The binder covered a broad face of a C1q domain-containing protein from the mussel Mytilus. This surface consisted mostly of beta strands, where hydrophobic and polar side chains lay side by side, with loops carrying aromatic residues along one edge. The design was a 90-residue minibinder that laid its own strands across that face.

Target sequence: MDYQGKRVLHTKVLGSYEVMKFDKIWLNNGDIYNPNTGVFTVPMNGLYLVSSSMMSYGVKQLHCHLVKNGQSNVGAFGKEYSQGTLNAVMDLQKDDKLFIKQDGGSDEMVTGAHWSMFSAYLISE

Starting binder: MFTYDKDTDTLTPTMDNVLPTDDGTRFVKITITLTRDKDDPDILVLTSRIIRTFVSADDGDVETTTKTTIQIYKKDDGGKWGLIEEPFNN

Predicted complex (target, then binder):
């Protein structure tokens, strides 16, 4: 069972400790991801592949990490329009909350126009 | 969105792959492969590969970089998957 990816539509500033909001839903899959809060709510128990790729803007750096239920997880770093990428295979339970959070640096930006994405793919139940 | 190719066990995110910027044009391709070990069904290998190409607006110079990461997961006796190794490849 595939889960739809989310993308950032516009290049934007990402402030210290700000939760990344992926505001473009590529395929229809309901209200599992809230683009206003940036939170993915796990719809069912299972093993998931969680992936995110975030392109930094221009000469700026971008430091982010995955958060599960308030617990920090794997990080990603990008600079000079590079992708900071994170991937994790995770055992998740229904209603677990996942989001991408900026690591506290200042003057960071994420490149939009579909270059930054978040996806969760259900591998097995 | 991921597209799964069962012949290669490859998950490929769909994304626009051309970004014109003031200093040039950037291209990116991302491939994520999740495969089960052929000898141990409790081992999963996650491979991520990112290819970036930049074509400079100033002089047309082309720069290509590739980043590959490999993560190995093992299912423990309680049926839970955990990362056991993240060997760096490139």
């Amino acid at each position: 069972m595939d889960y739809q990816g989310k993308r950032v539509l516009h290049t934007k500033v990402l402030g210290s400790y700000e939760v990344m909001k992926f505001d473009k839903i590529w395929l229809n899959n309901g209200d599992i991801y809230n683009p206003n809060t940036g939170v993915f709510t796990v719809p069912m128990n299972g093993l998931y592949l969680v992936s995110s790729s975030m392109m930094s803007y221009g000469v700026k750096q971008l430091h982010c990490h995955l958060v599960k239920n308030g617990q920090s997880n794997v990080g990603a770093f990008g600079k000079e329009y590079s992708q900071g990428t994170l991937n994790a295979v995770m055992d998740l339970q229904k209603d677990d909350k996942l989001f991408i959070k900026q690591d506290g640096g200042s003057d960071e930006m994420v490149t939009g126009a579909h270059w930054s994405m978040f996806s969760a793919y259900l591998i097995s139940e | 969105m991921f597209t799964y190719d069962k012949d290669t066990d490859t998950l490929t995110p769909t994304m626009d792959n051309v970004l014109p910027t003031d200093d040039g044009t950037r291209f990116v391709k991302i491939t994520i492969t999740l495969t089960r070990d052929k000898d141990d069904p409790d081992i999963l290998v996650l491979t991520s590969r990112i290819i970036r190409t930049f074509v400079s607006a100033d002089d047309g110079d082309v720069e290509t970089t590739t980043k590959t990461t490999i993560q190995i997961y093992k299912k423990d006796d309680g049926g839970k998957w955990g990362l056991i190794e993240e060997p760096f490849n490139n």

All structures and binding effects here came from calculation rather than experiment. Each round mutated the best binder so far, called the reference, and was judged against it.

## Round 1: Arg26Phe

Arg26Phe left predicted binding unchanged, so the starting design remained the reference. Arginine and phenylalanine both lay against the target's loop residue Tyr81. Either a flat guanidinium group or an aromatic ring can cover a tyrosine, which may explain the tie.

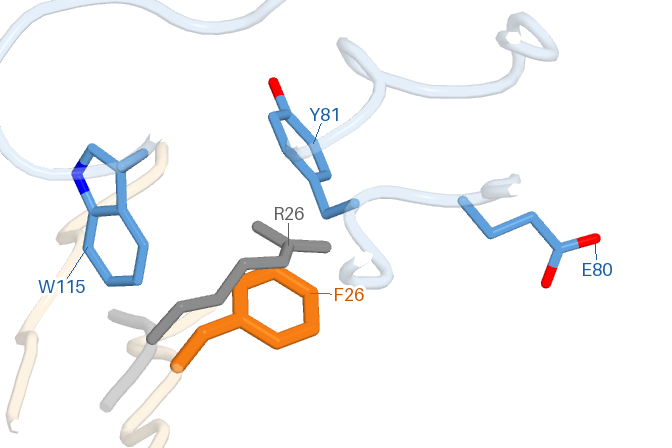
Arg26Phe near the target's Glu80, Tyr81 and Trp115, with the old side chain gray, the new one orange and target residues blue. Dashes in these pictures mark polar contacts in a single prediction; a bond that most other predictions lack is treated as absent in the text.

## Round 2: Asn17Tyr + Leu44Phe + Gln71Met

Asn17Tyr + Leu44Phe + Gln71Met ranked worse and was dropped. The larger rings made fuller contact, Tyr17 with the target's Gln83 and Trp115, and Phe44 with its Leu47. Methionine, however, could not keep Gln71's hydrogen bond to the backbone of target Asn87, and binder Met15 and Val28 let go of Trp115. These losses may have outweighed the added packing.

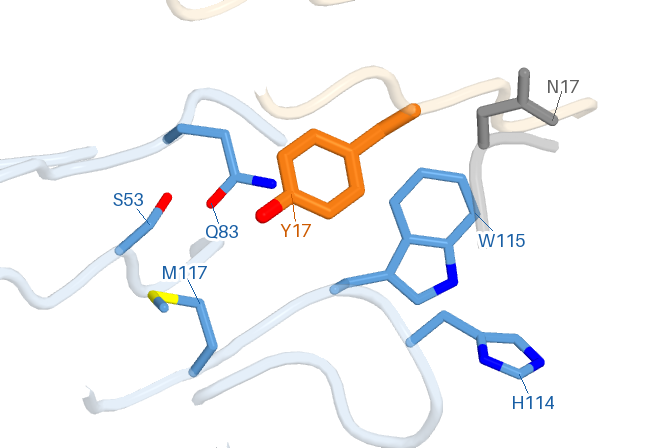
Asn17Tyr with the target's Gln83, His114, Trp115 and Met117.

## Round 3: Asp16Glu + Val28Phe + Lys80Asn

With Asp16Glu + Val28Phe + Lys80Asn, predicted binding stayed level, and none was kept. Phe28 added the target's Met55 and Gln83 to valine's contact with Trp115. Meanwhile binder Met15 lost Trp115, and the shorter Asn80 only grazed target Asp91, so gains and losses may have cancelled. Neither acid at position 16 engaged the target steadily.

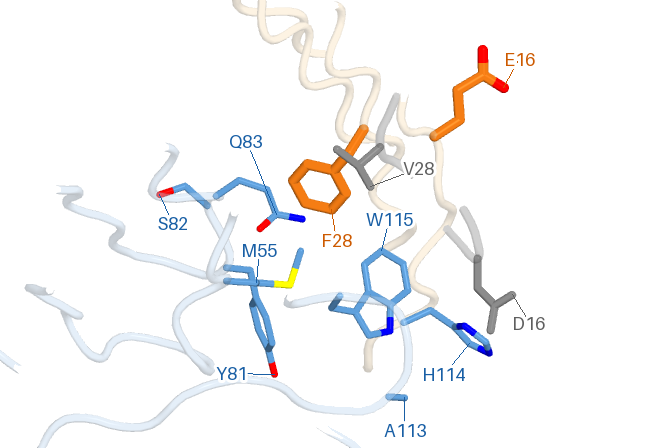
Val28Phe and Asp16Glu, with target residues including Met55, Gln83 and Trp115.

## Round 4: Thr14Ser + Met15Leu + Lys80Leu

Thr14Ser + Met15Leu + Lys80Leu ranked alongside the reference without replacing it. Position 14 made no lasting contact either way, while position 15 traded the target's Trp115 for Met117. Leu80 rested on target Asp91 as lysine had, suggesting that a positive charge there was dispensable.

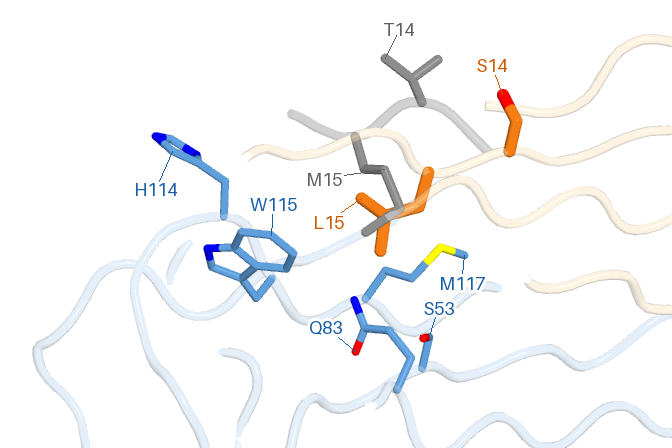
Met15Leu and Thr14Ser near the target's Trp115 and Met117, with the old binder laid onto the new pose.

## Round 5: Val18Ile

Val18Ile made no appreciable difference to predicted binding and was set aside. Both side chains merely brushed the target's Trp115, so the extra carbon apparently found little to bury. A new backbone hydrogen bond from binder Phe2 to target Gln4 brought no evident benefit.

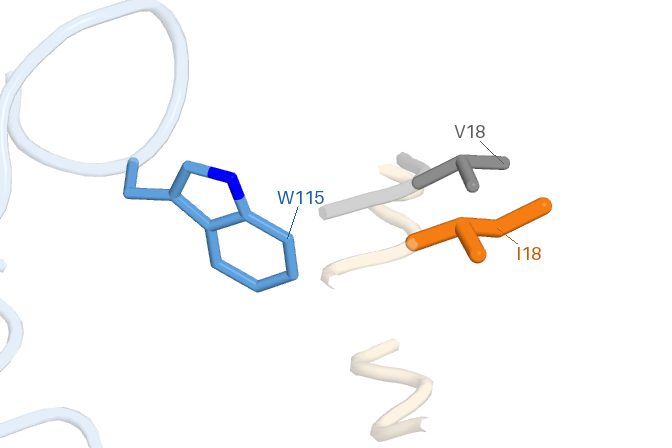
Val18Ile beside the target's Trp115.

## Round 6: Trp81Phe

Trp81Phe also ranked level, and the tryptophan stayed. The smaller ring gave up side-chain contact with the target's Asp91 but still covered Leu47. The backbone hydrogen bond to Asp91, which needs no particular side chain, survived too and probably helped make the swap tolerable.

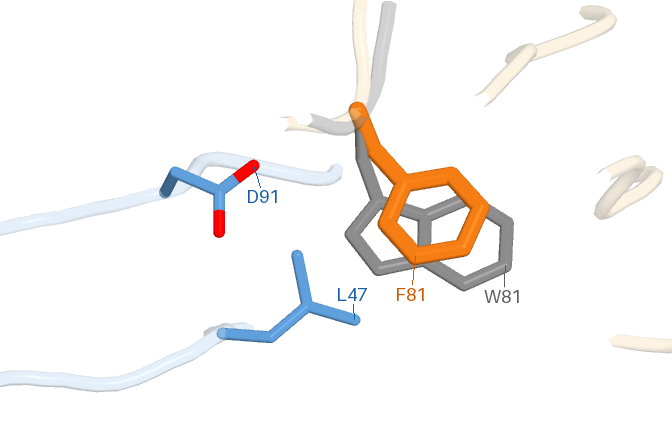
Trp81Phe with the target's Leu47 and Asp91.

## Round 7: Pro13Gln + Asp16Pro + Ser48Asp

Pro13Gln + Asp16Pro + Ser48Asp improved predicted binding and became the reference. Gln13 came within light reach of the target's Ser51, Met117 and Ser119, while Pro16, like the aspartate before it, had no steady partner. Asp48 kept serine's hydrogen bond to target Asn87, and a carboxylate is a good acceptor for an amide.

Binder Phe2 and Met15 actually lost packing, so the contacts did not readily explain the gain. Moving a proline along the strand might have favored a more suitable backbone shape, but no single mutation could be credited.

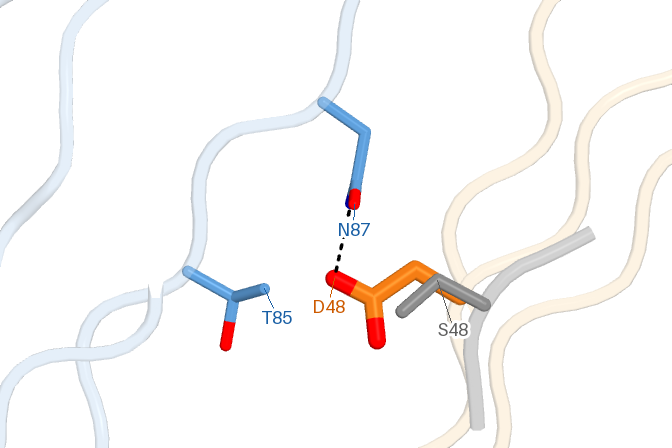
Ser48Asp with the target's Thr85 and Asn87.

## Round 8: Leu34Glu + Leu44Ile + Asp48Asn

Leu34Glu + Leu44Ile + Asp48Asn ranked far worse and was discarded. Leu34 had covered a hydrophobic patch formed by the target's Leu49, Val89 and Ile123, whereas glutamate only skimmed Ile123. Position 44 remained peripheral, and Asn48 still bonded to target Asn87. The binder shifted, losing packing against the target's Tyr81, Gln83 and Asn87. A charge on the hydrophobic patch was the likeliest cause, though it was not tested alone.

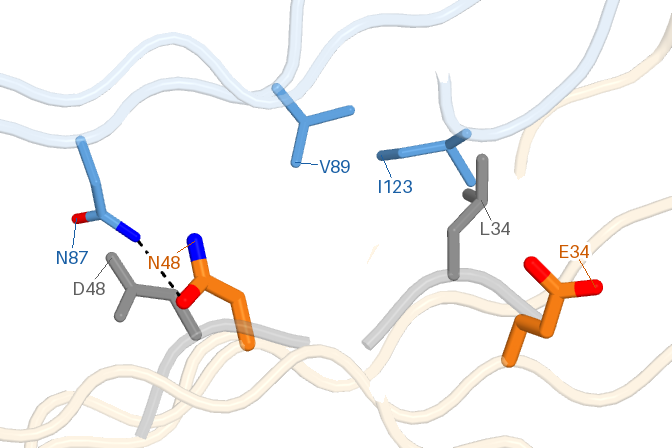
Asp48Asn and Leu34Glu near the target's Asn87, Val89 and Ile123, with the old binder laid onto the new pose.

## Round 9: Leu46Tyr

Leu46Tyr sharply reduced predicted binding and was rejected. Leucine had nestled against the target's Leu49, Asn87 and Ala88, but with tyrosine the binder could no longer be placed reliably. The space was probably too tight for a long, rigid ring tipped with a hydroxyl.

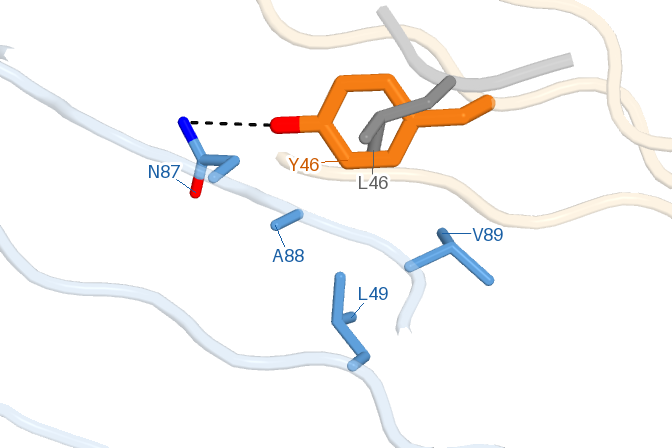
Leu46Tyr with the target's Leu49, Asn87, Ala88 and Val89.

## Round 10: Val28Thr + Ile32Thr + Pro87Lys

Val28Thr + Ile32Thr + Pro87Lys ranked better, and all were carried forward. Thr28 lightly touched the target's Gln83, much as valine had, and Thr32 made less contact with target Asn87 than isoleucine had. Binder position 87 stayed off the interface. Elsewhere, binder Gln13 gained a hydrogen bond to target Gln4, while binder Leu19 left Trp115.

Threonine suits strands and may have been a better neighbor for these polar amides, but the contacts left the source of the gain uncertain.

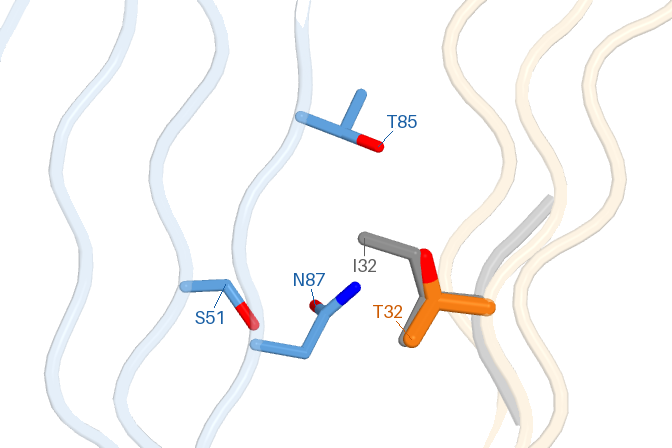
Ile32Thr with the target's Ser51, Thr85 and Asn87.

## Round 11: Pro16Asp + Arg52Met + Lys87Tyr

Predicted binding was unchanged by Pro16Asp + Arg52Met + Lys87Tyr, so the reference stood. Asp16 lost proline's faint contact with the target's Trp115, and Tyr87 found no partner. Met52 gave up arginine's packing against target Ser82 and only brushed Tyr81. In this combination the arginine was replaceable, although the contacts did not show why.

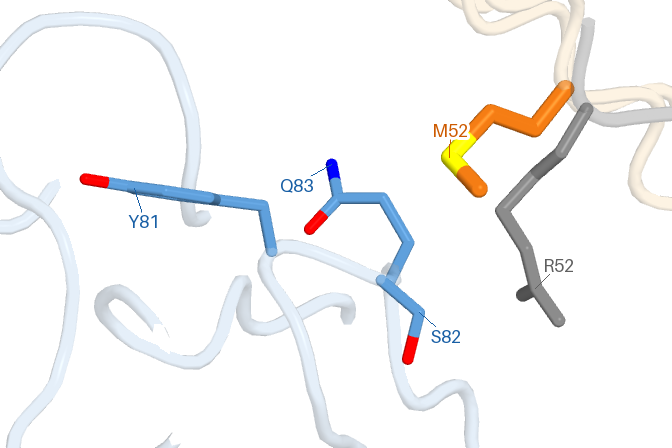
Arg52Met with the target's Tyr81, Ser82 and Gln83.

## Round 12: Arg52Lys

On its own, Arg52Lys ranked worse and was not adopted. Lysine kept the charge but made only glancing contact with the target's Ser82 and Gln83. Binder Ile50 also lost target Thr85, and binder Gln13 lost its bond to Gln4. Since the design with neutral methionine had held level, charge seemed less important here than how the side chain and its neighbors settled.

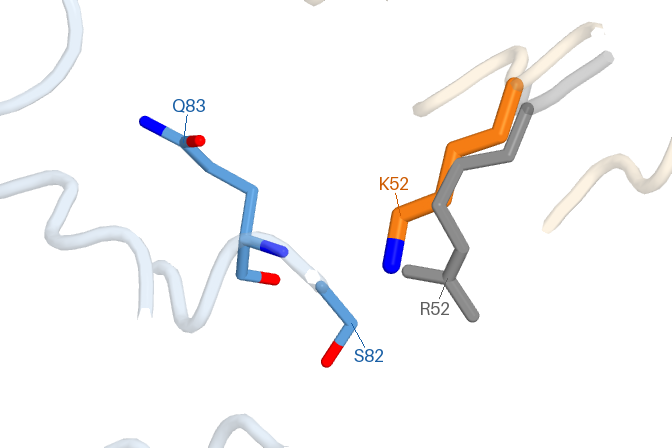
Arg52Lys beside the target's Ser82 and Gln83.

## Round 13: Leu11Arg + Gln13Phe + Leu46Met

Leu11Arg + Gln13Phe + Leu46Met brought a large drop in predicted binding, and the reference was retained. Arg11 kept leucine's contact with the target's Tyr121 and added a hydrogen bond, while Phe13 exchanged the bond to target Gln4 for packing against Leu49 and Tyr121.

Met46, however, left the target's Leu49 and Asn87 for Val89. Binder Leu34 lost Val89, and binder Asp48 and Ile50 both lost Thr85. Together with round 9, this suggested that leucine's compact, branched shape helped seat the central strands, although the other mutations could have contributed.

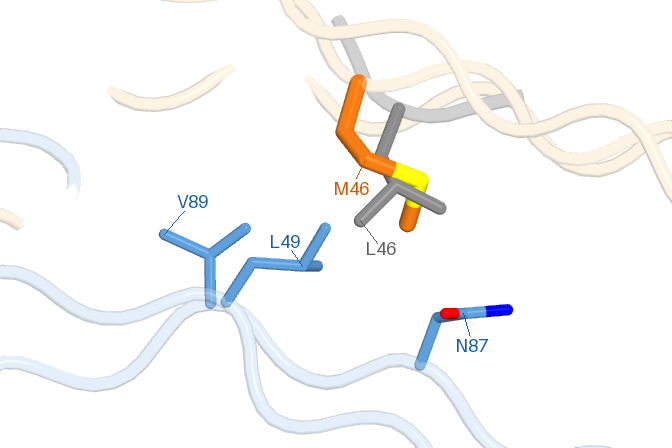
Leu46Met with the target's Leu49, Asn87 and Val89.

## Round 14: Asn17Asp

Asn17Asp improved predicted binding and gave a new reference. Asparagine had touched and hydrogen-bonded to the target's Trp115. Aspartate kept the packing, moved its hydrogen bond to His114 and lay against that ring too, as did binder Leu19. The side chains are nearly the same size, so the gain probably came from a carboxylate being a better partner for histidine. It came despite the loss of binder Gln13's bond to target Gln4.

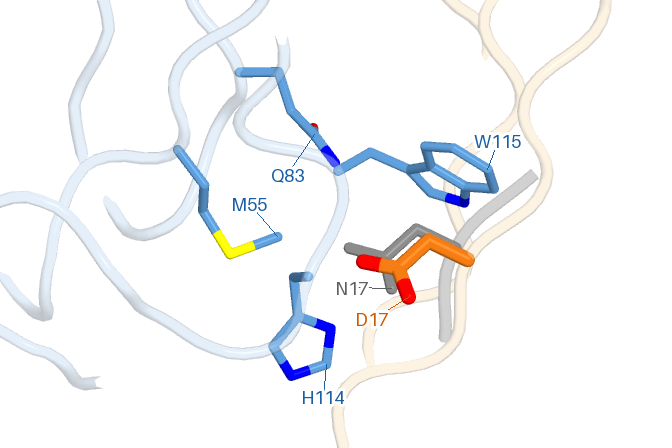
Asn17Asp with the target's Met55, Gln83, His114 and Trp115.

## Round 15: Thr28Phe + Thr47Leu + Tyr73Phe

Thr28Phe + Thr47Leu + Tyr73Phe ranked far below the reference and was abandoned. Phe28 left the target's Gln83 for Met55, Tyr81 and Trp115, while binder Met15, Pro16 and Asp17 lost interactions with the His114–Trp115 loop. Position 47 had no steady contact. Phe73 still touched target Val89 but lacked the hydroxyl that had bonded to its backbone.

Phe28 had been tolerated in round 3, so it may have become intrusive only once the neighboring strand gripped that loop. The missing hydroxyl was another plausible cause.

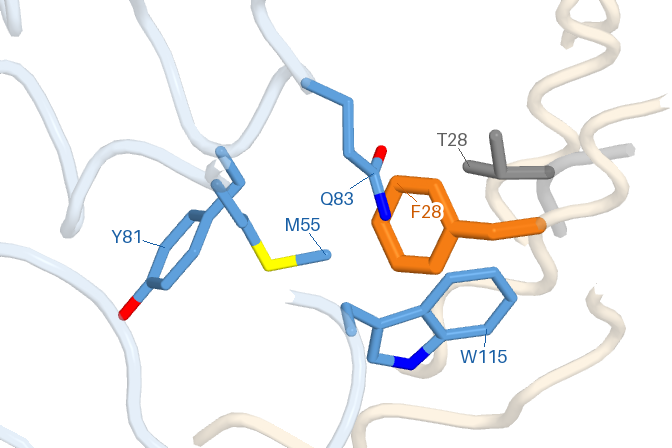
Thr28Phe with the target's Met55, Tyr81, Gln83 and Trp115.

## Round 16: Pro16Asp + Val45Thr + Glu86Ile

Pro16Asp + Val45Thr + Glu86Ile reduced predicted binding and was not kept. Positions 45 and 86 stayed clear of the target. In the reference, Pro16 made a backbone hydrogen bond to target Trp115. That bond disappeared, along with binder Asp17's bond to His114 and Met15's contact with Trp115. Pro16Asp had caused no evident harm in round 11, so proline's rigidity may have mattered mainly once there was an Asp17 to position.

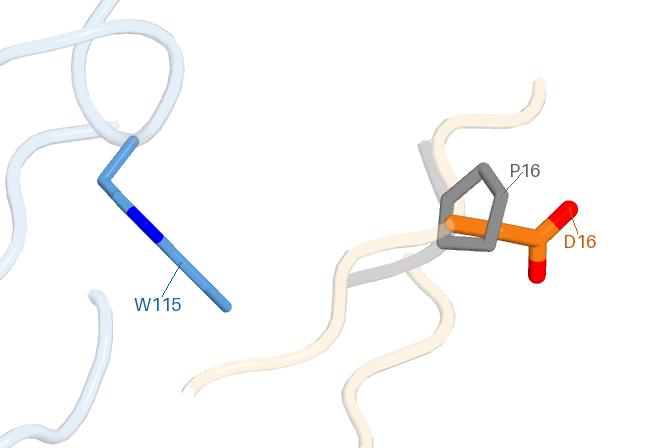
Pro16Asp beside the target's Trp115.

## Round 17: Asp17Val

Asp17Val ranked worse, so aspartate stayed. Valine still leaned on the target's Trp115 but could not hydrogen-bond to His114. Binder Leu19 moved from His114 to Met55, and binder Pro16 lost its backbone bond. This supported the idea that position 17 benefited from a polar partner for the histidine, which hydrophobic contact could not replace.

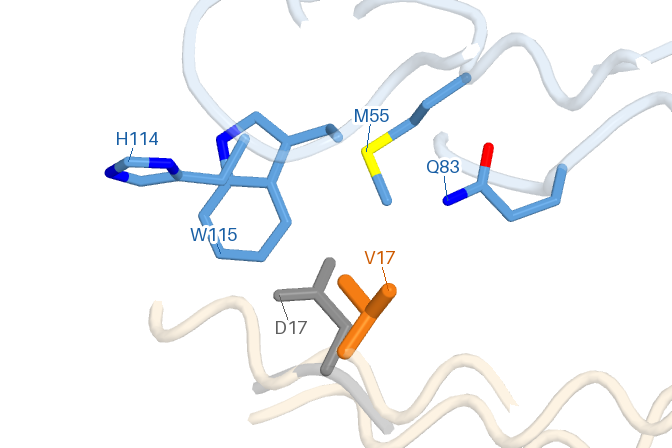
Asp17Val with the target's Met55, Gln83, His114 and Trp115.

## Round 18: Met1Arg + Arg26Met + Arg52Tyr

Met1Arg + Arg26Met + Arg52Tyr greatly reduced predicted binding and was rejected. Position 1 barely met the target with either side chain. Met26 lost arginine's contact with target Tyr81, which phenylalanine had preserved in round 1. Tyr52 kept contact with target Ser82 but bonded to the backbone of Gln83 instead of Glu80. Binder positions 15 to 17 again lost interactions with His114 and Trp115, suggesting that disturbing one target loop loosened the hold on the other.

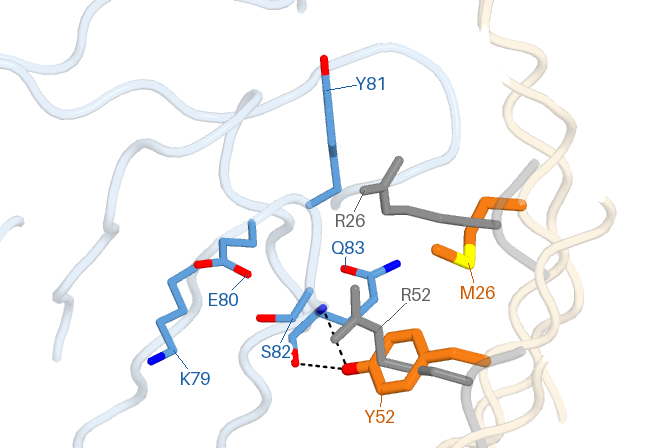
Arg52Tyr and Arg26Met with the target's Glu80, Tyr81, Ser82 and Gln83.

## What the target favored

The best design came from round 14. It carried Pro13Gln + Asp16Pro + Asn17Asp + Val28Thr + Ile32Thr + Ser48Asp + Pro87Lys and ranked far better than the start, with a confidently predicted interface.

Final binder: MFTYDKDTDTLTQTMPDVLPTDDGTRFTKITTTLTRDKDDPDILVLTDRIIRTFVSADDGDVETTTKTTIQIYKKDDGGKWGLIEEKFNN

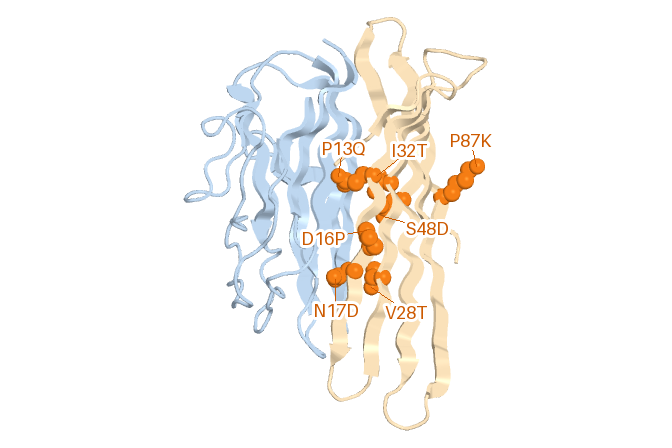
The final complex, with the target pale blue, the binder pale orange and side chains that differ from the start as orange spheres.

On the target's hydrophobic strands, the predictions favored leucines at binder positions 34 and 46, covering Leu49, Val89 and Ile123 between them. Binder Phe2 and Leu11 covered Tyr121, and either tryptophan or phenylalanine at position 81 served for Leu47. Along the polar stretch, the best design placed Asp48 and Ile50 against target Thr85 and threonines near Gln83 and Asn87. Binder Gln71 and Tyr73 bonded to the exposed backbone of Asn87 and Val89.

At the loops, the predictions favored aspartate at binder position 17 for His114, apparently supported by Pro16 and by Met15 against Trp115. They also favored a flat side chain at position 26 for Tyr81, and arginine over lysine at position 52.

The clearest things to avoid were tyrosine at binder position 46 and valine in place of Asp17. Combined mutations also argued, less directly, against a charge at position 34, a bulky ring at position 28 once the loop was engaged, and removing the hydrogen-bonding groups at positions 71 and 73.